Substitutions in a minibinder against ubiquitin-fold modifier-conjugating enzyme 1

The target is ubiquitin-fold modifier-conjugating enzyme 1 from teleost fish.

Target sequence: MADDATRKAVSDIPLLKTNSGPRDKELWVQRLREEYLALIKYVENNKVADNDWFRLESNKEGTRWFGKCWYIHDLMKYEFDVEFDIPVTYPTTAPEVAIPELDGKTAKMYRGGKICLTDHFKPLWARNVPKFGLAHLMALGLGPWLAVEIPDLISKGIVVHKEQQNN

Starting binder: MSKKKKKKKKKKREKRRERNREIAKLLIKYVQKKPEITTEEFYIYSQLFTALFNGKKLDKALKKNKKLRKLYEKLLKQYEEQQAKQ

Structure prediction before any mutation:
């Protein structure tokens, strides 16, 4: 069995290099390739760690993203639809991730189900432009939000497991 | 399992979940104070956040990774200090 350090080095999520947004033609295509590689590597790392917690895909232009994320609570797997648009100032501006089905159900989100990340996420993102991308948005934005907010919503009965609903 | 044993087990799970939630909040603050994040640090932070989702996997992850365990223990100590002040 390969040691954790060796496995980690081989499968580490690559930092993004190309500083371009969706209006930058060929440079945007290059950035998108970096984004998909980073997401693939992050998903592969999550599978190895037995925590496969999200999937993302995009439209052809890479400007509208959507997918699913999963939160495990008491061995129950809760599923949420997620979506976001790439802002025209990307990667300087991080996308605003939305969970539309939770719109209006928690004080920790804005209109349209856009999750409210802590004040510190924007400065963290800004200090790491252009190295941060969509994998980092998931891992350091959405993931932490889920860890803090979803348990509370489940305890309040606002979030209910789909199996119980589709019974 | 007896009714009393089921109630005690549920209360233990709820307490552990609330602790993990509070530790996740502390980790958010810890990560947000970093001037920048290396690839290695990204992996550690990401893995700890996701391990806090599921208590069974947390113990396993802490055994496998010394750096992850040291970070967790630092945050756990901070959490315990906050609880003592309440």
């Amino acid at each position: 069995m390969a040691d954790d350090a060796t496995r980690k080095a081989v499968s580490d999520i690559p930092l993004l290099k190309t500083n371009s947004g969706p209006r930058d033609k060929e440079l945007w295509v290059q950035r998108l390739r970096e984004e998909y590689l980073a997401l693939i590597k992050y998903v592969e790392n999550n599978k190895v760690a037995d925590n496969d917690w999200f999937r993302l895909e995009s439209n052809k232009e890479g400007t509208r993203w959507f997918g699913k994320c999963w939160y495990i609570h008491d061995l129950m797997k809760y599923e949420f639809d997620v979506e976001f648009d790439i802002p025209v100032t990307y990667p300087t501006t991080a996308p605003e991730v939305a969970i539309p089905e939770l719109d209006g159900k928690t004080a920790k989100m804005y209109r349209g189900g856009k999750i409210c990340l802590t004040d510190h996420f924007k400065p963290l993102w800004a200090r790491n432009v252009p190295k941060f991308g969509l994998a980092h948005l998931m891992a350091l934005g959405l993931g932490p939000w889920l860890a803090v907010e979803i348990p509370d919503l489940i305890s309040k009965g606002i979030v209910v497991h789909k199996e119980q609903q589709n019974n | 399992m007896s009714k009393k044993k089921k109630k005690k087990k549920k209360k233990k799970r709820e307490k552990r979940r609330e602790r993990n939630r509070e530790i996740a909040k502390l980790l958010i603050k810890y990560v947000q104070k970093k001037p920048e994040i290396t690839t290695e640090e990204f992996y550690i932070y990401s893995q700890l956040f996701t391990a806090l989702f599921n208590g069974k996997k947390l113990d396993k992850a802490l055994k496998k990774n010394k750096k992850l365990r040291k970070l967790y223990e630092k945050l756990l100590k901070q959490y315990e200090e906050q609880q003592a002040k309440q």

Every structure and binding outcome here is a computed prediction, not a measurement.

Step 1. Binder F42, in helix 2, nestles among target I13, Y42, A135, H136, A139 and L140. Nearby, T39 grazes target I13 and L15, F49 meets target P144, and loop residue I37 touches target L124, N128 and F132. What do I37->L, T39->H, F42->S and F49->Q do to affinity?

Prediction: They lower it sharply, and no reliable pose emerges. Replacing both aromatic rings with polar groups probably strips away hydrophobic contact, though no single substitution can be blamed. The starting design remains the incumbent.

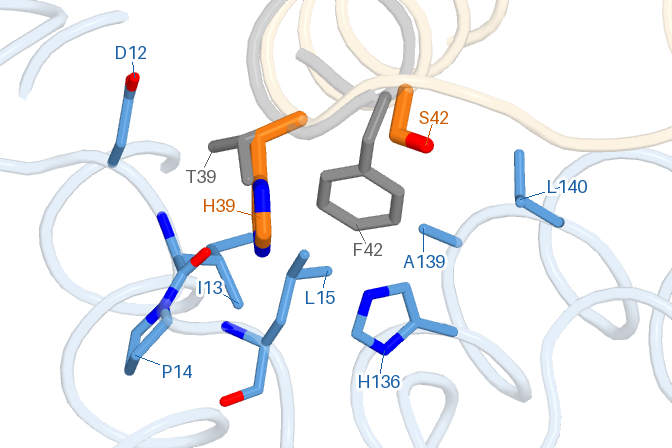
F42->S and T39->H on the earlier pose near target I13, L15 and H136, with old side chains gray, new ones orange and target residues blue. Here and below, any dashes link polar atoms that lie close in one sampled model; the text counts only contacts that most of the models share.

Step 2. Binder F42 fills that largely nonpolar patch, F53 lies against target Y71, G143 and A147, N54 brushes target I72, and Y43 has no lasting contact. Is the set F42->R, Y43->L, F53->Y and N54->L affinity-enhancing, affinity-reducing or affinity-neutral?

Prediction: Strongly affinity-reducing, so it is dropped. The model cannot place this variant with confidence. A charged arginine among nonpolar target side chains is a plausible cause.

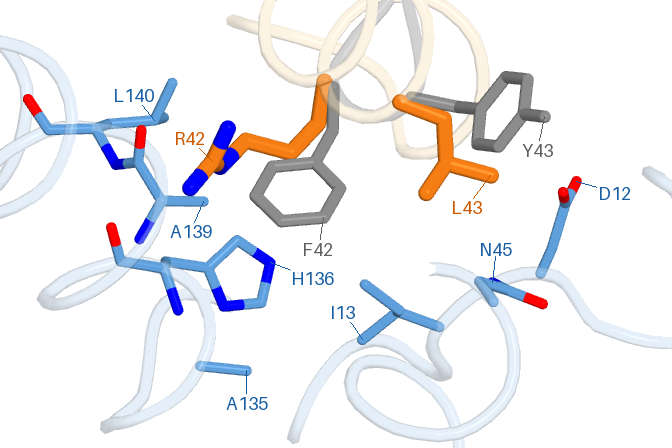
F42->R and Y43->L on the earlier pose near target I13, H136 and L140.

Step 3. Binder K57, in helix 3, makes a salt bridge and a backbone hydrogen bond with target D50. A24 skims target A147 and V148, and Y45 skims target L140. Could you tell me whether A24->I, Y45->S and K57->D improve affinity?

Prediction: No, affinity drops steeply and the incumbent stays. With no dependable pose, one can only infer that aspartate turns attraction to target D50 into repulsion, or that the other size changes spoil the fit.

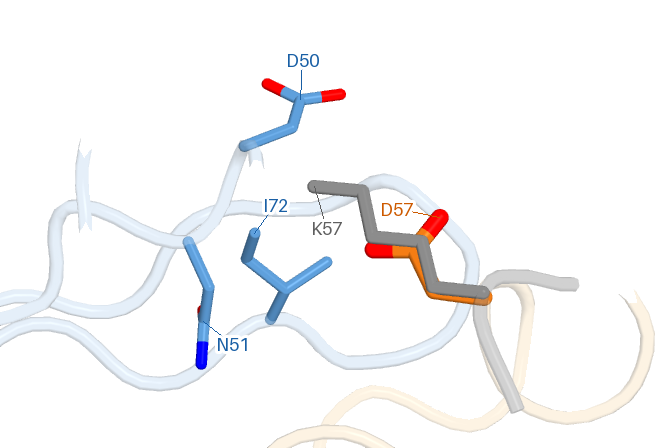
K57->D on the earlier pose beside target D50, N51 and I72.

Step 4. Binder V31 just reaches target L124, the backbone of P35 hydrogen-bonds to target R127, and Y43 has no steady partner. How would you classify the variant with V31->I, P35->G and Y43->N?

Prediction: Affinity-enhancing, and it becomes the incumbent. The pose shifts. I31 settles against target L124, the G35 backbone bonds to target N128, and N43 meets target D12 and I13, hydrogen-bonding to the I13 backbone. Binder F49 and F53 gain contacts, while F42 and S46 leave target Y42. A longer aliphatic side chain, a freer loop and a small amide may each help.

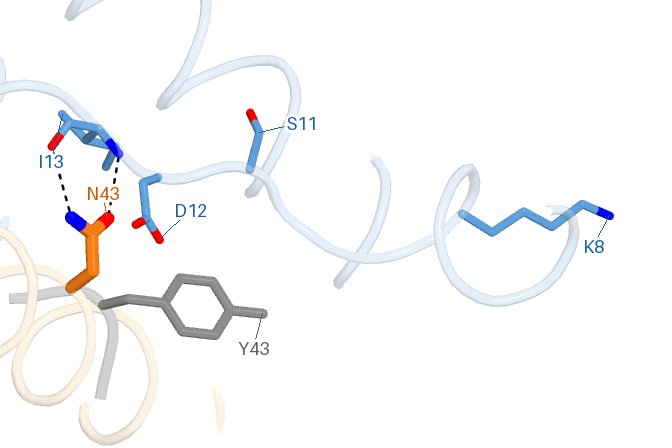
Y43->N beside target K8, S11, D12 and I13.

Step 5. In helix 1, binder R17 rests on target H73 and forms a salt bridge with target D74. A24 and G55 make no steady contact. With R17->E, A24->T and G55->V, does the binder become less sticky?

Prediction: No, it becomes stickier, and all three are carried forward. E17 hydrogen-bonds to the backbone of target D74, despite their like charges. T24 grazes target A147 and V148, V55 stays clear, and binder R13 gains target L75. These contacts do not readily explain the gain.

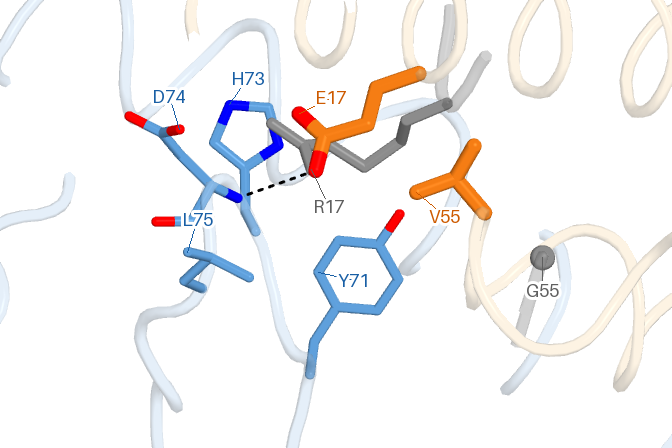
R17->E and G55->V with target Y71, H73, D74 and L75.

Step 6. Binder I37 lies on target L124 and F132 and bonds through its backbone to target N128. In helix 2, T39 touches target D12, Q47 brushes target V10, and T50 meets target N51. Is the variant with I37->Q, T39->V, Q47->W and T50->L a stronger binder than the incumbent?

Prediction: No, far weaker, and it is discarded. No trustworthy pose is found. Three polar side chains become greasy, two of them beside polar target residues, which may suit that surface poorly.

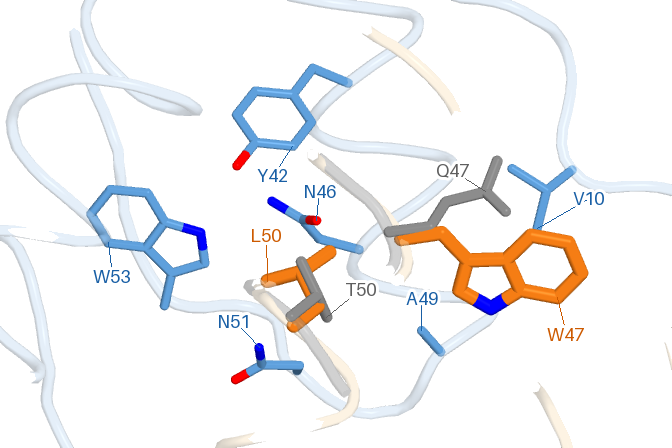
T50->L and Q47->W on the earlier pose near target V10, N46 and N51.

Step 7. Binder E14 sits near the like charge of target D74, and Q32 contacts target D119, H120 and R127. F53 lies on target G143 and A147, and K57 pairs with target D50. What do E14->K, Q32->G, F53->M and K57->N do to affinity?

Prediction: They raise it, giving a new incumbent. K14 grazes target D74, and G32 keeps only the backbone bond to target R127. M53 reaches target W53 and Y71, while N57 hydrogen-bonds to the backbone of target A49 and D50. Relieved repulsion and a flexible methionine against aromatic rings are likely contributors, though neither is tested alone.

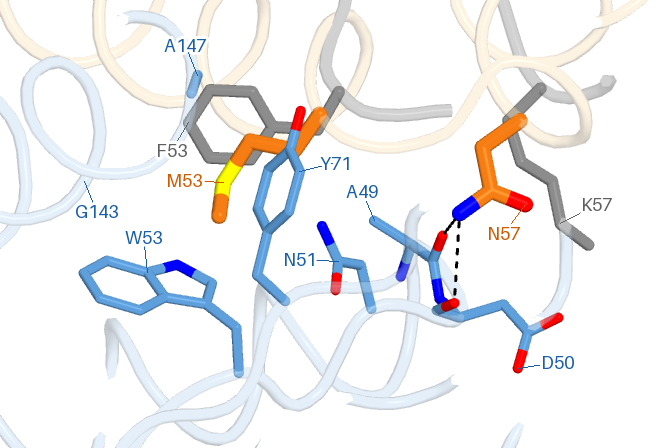
F53->M and K57->N with target A49, D50, W53 and Y71.

Step 8. Binder R13 forms a salt bridge with target D74 and touches target L75. The backbones of G32 and K34 bond to target R127. Is the set R13->N, G32->K and K34->P affinity-enhancing, affinity-reducing or affinity-neutral?

Prediction: Heavily affinity-reducing, so the incumbent holds. The pose moves, none of the new residues finds a steady partner, and binder G35 loses target N128. Proline restricts the backbone and may distort the loop, while lysine may be unwelcome near target R127.

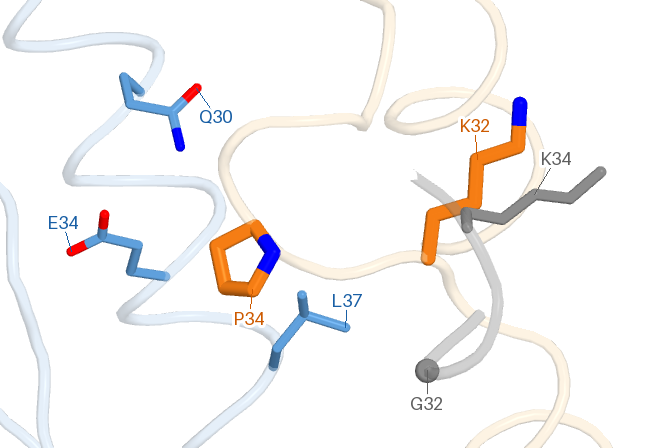
G32->K and K34->P, with the old binder laid onto the new pose, near target Q30, E34 and L37.

Step 9. Binder K14 brushes target D74, E36 forms a salt bridge with target K131, and N43 holds target D12 and I13. Would you tell me whether K14->N, E36->D and N43->L improve affinity?

Prediction: No, affinity is about steady, and the incumbent stays. N14 still brushes target D74, and the shorter D36 keeps the salt bridge. L43 lies against target V10 and D12, perhaps offsetting the lost hydrogen bond with nonpolar contact.

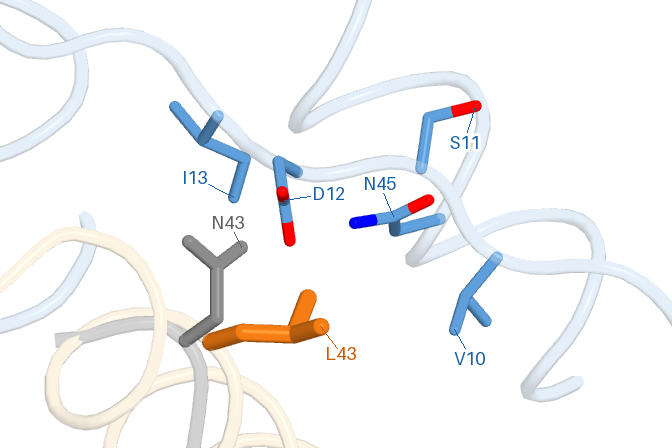
N43->L beside target V10, D12 and I13.

Step 10. Binder R21 touches target V148 and P151 and bonds to the V148 backbone. F49 covers target L140 and P144, and N57 bonds to target A49 and D50. How would you classify the variant with R21->M, F49->A and N57->Q?

Prediction: Neutral, and it is not kept. M21 retains contact with target V148, Q57 leans on target D50, and A49 of the binder only skims its patch. Binder I31 now reaches target L140, which may compensate for the missing ring.

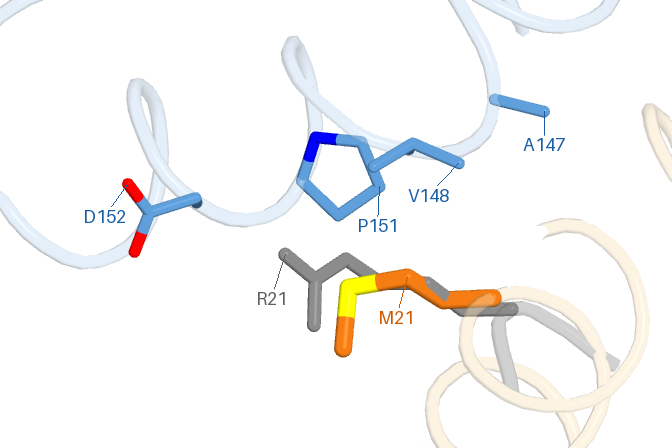
R21->M beside target A147, V148, P151 and D152.

Step 11. Binder T24 sits against target P144 and V148, T38 grazes target L15, and F42 contacts target I13, H136, A139 and L140. With T24->F, T38->S and F42->L, does the binder become less sticky?

Prediction: Yes, much less sticky, so the incumbent remains. The pose is too uncertain to read. A bulky ring at 24 may crowd the target helix, and leucine may fit differently at 42.

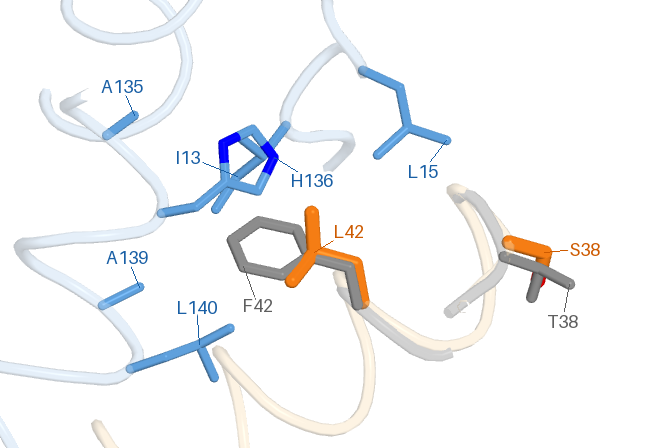
F42->L and T38->S near target I13, L15, H136 and L140.

Step 12. Binder R13 engages target D74 and L75, I37 engages target L124, N128 and F132, and F42 occupies its patch around target A139. Is the variant with R13->I, I37->S and F42->I a stronger binder than the incumbent?

Prediction: No, roughly equivalent, and it is set aside. I13 of the binder keeps target L75, S37 makes no steady contact, and the backbone bonds to target R127 disappear. I42 moves onto target F132, possibly replacing what I37 supplied. Phenylalanine at 42 is evidently not indispensable.

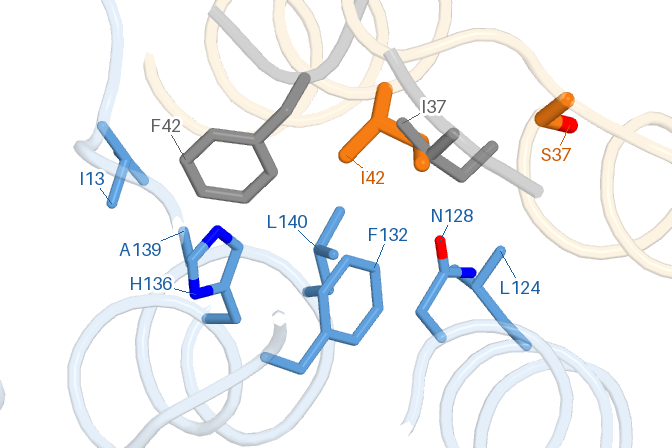
F42->I and I37->S with target L124, F132, H136 and L140.

Step 13. Binder T38 brushes target L15, F42 touches target I13, H136, A139 and L140, and S46 skims target I13, Y42 and A139. What do T38->G, F42->W and S46->P do to affinity?

Prediction: They lower it greatly and are dropped. G38 makes no steady contact, W42 meets target L15, F132 and H136, and P46 meets target I13, A139 and L140. The binder loop loses its bonds to target N128 and K131. A larger ring and a proline inside helix 2 may together displace it.

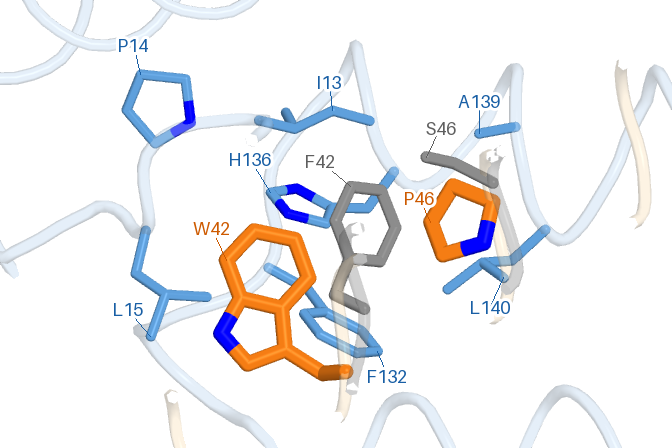
F42->W and S46->P with target I13, L15, F132, H136 and L140.

Step 14. Binder K29 grazes target H120, while the backbones of K34 and G35 bond to target R127 and N128 respectively. Is the set K29->V, K34->A and G35->F affinity-enhancing, affinity-reducing or affinity-neutral?

Prediction: Affinity-neutral, leaving the incumbent in place. V29 still grazes target H120, A34 keeps its bond, and F35 lies against target R127 and bonds to it through the backbone. Main-chain bonding probably explains the tolerance.

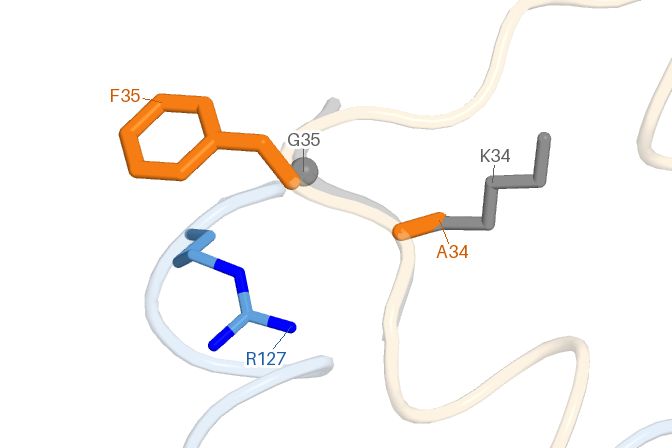
G35->F and K34->A beside target R127.

Step 15. Binder K34 bonds to target R127, F42 sits between target I13 and L140, and N43 holds target D12 and I13. Could you tell me whether K34->Y, F42->N and N43->F improve affinity?

Prediction: No, affinity drops, and the incumbent stays. N42 hydrogen-bonds to target H136 and the I13 backbone but leaves target A139 and L140. F43 meets target S11 and D12, and Y34 only brushes target R127. The new polar bonds seemingly fail to repay the lost hydrophobic contact and looser loop.

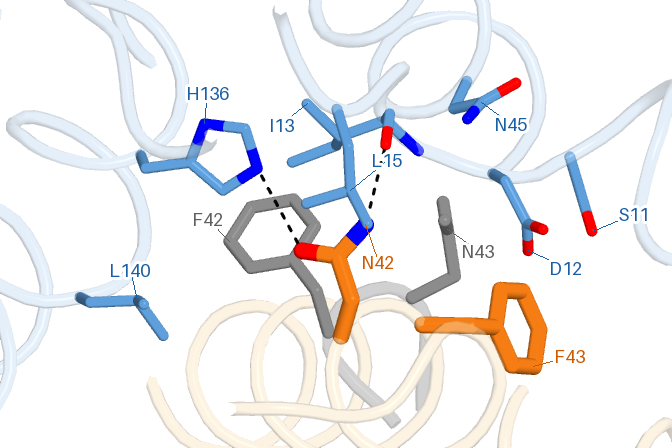
F42->N and N43->F with target D12, I13, L15 and H136.

Step 16. Binder K10 forms a salt bridge with target D74, K25 touches target V148, and the K34 backbone bonds to target R127. How would you classify the variant with K10->R, K25->E and K34->E?

Prediction: Neutral, so it is not adopted. R10 keeps the salt bridge, and E25 and E34 keep their predecessors' contacts. Both charge reversals are probably tolerated because neither contact relies on charge.

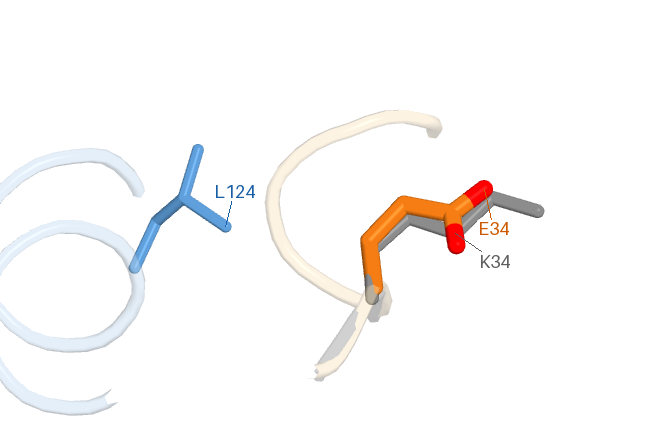
K34->E near target L124.

The best design is the incumbent from step 7, which combines the substitutions of steps 4, 5 and 7. It is predicted to bind far better than the start, with a confidently modelled interface.

Final binder: MSKKKKKKKKKKRKKREERNREITKLLIKYIGKKGEITTEEFNIYSQLFTALMNVKNLDKALKKNKKLRKLYEKLLKQYEEQQAKQ

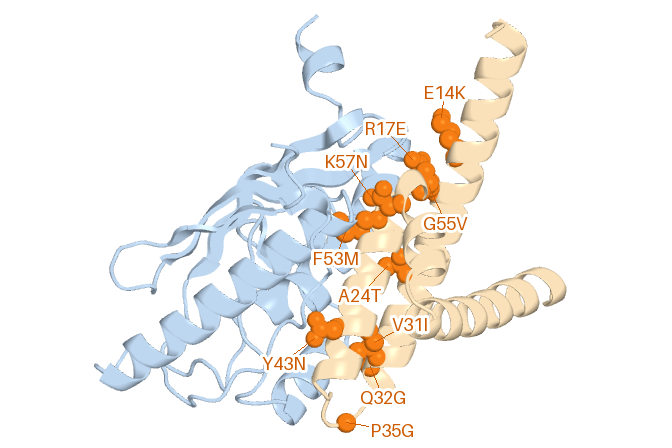
The final complex, with the target pale blue, the binder pale orange and side chains that differ from the start as orange spheres.

What does this target want from a binder? The predictions favor a hydrophobic center: phenylalanine at binder position 42 against target I13, H136, A139 and L140, aliphatic residues at 28, 31 and 37 against target P144, L124 and F132, and methionine at 53 against target W53 and Y71. Around it they favor basic residues at 10 and 13 near target D74, an acid at 36 for target K131, small amides at 43 and 57 that bond to target backbone, and a loop whose own backbone reaches target R127 and N128. Positions 21, 25, 43 and 49 allow some variation.

The predictions disfavor polar or charged residues at 42, large side chains at 24, aspartate at 57, and proline at 34 or 46. Each of these comes with other substitutions, so the individual warnings remain inferences.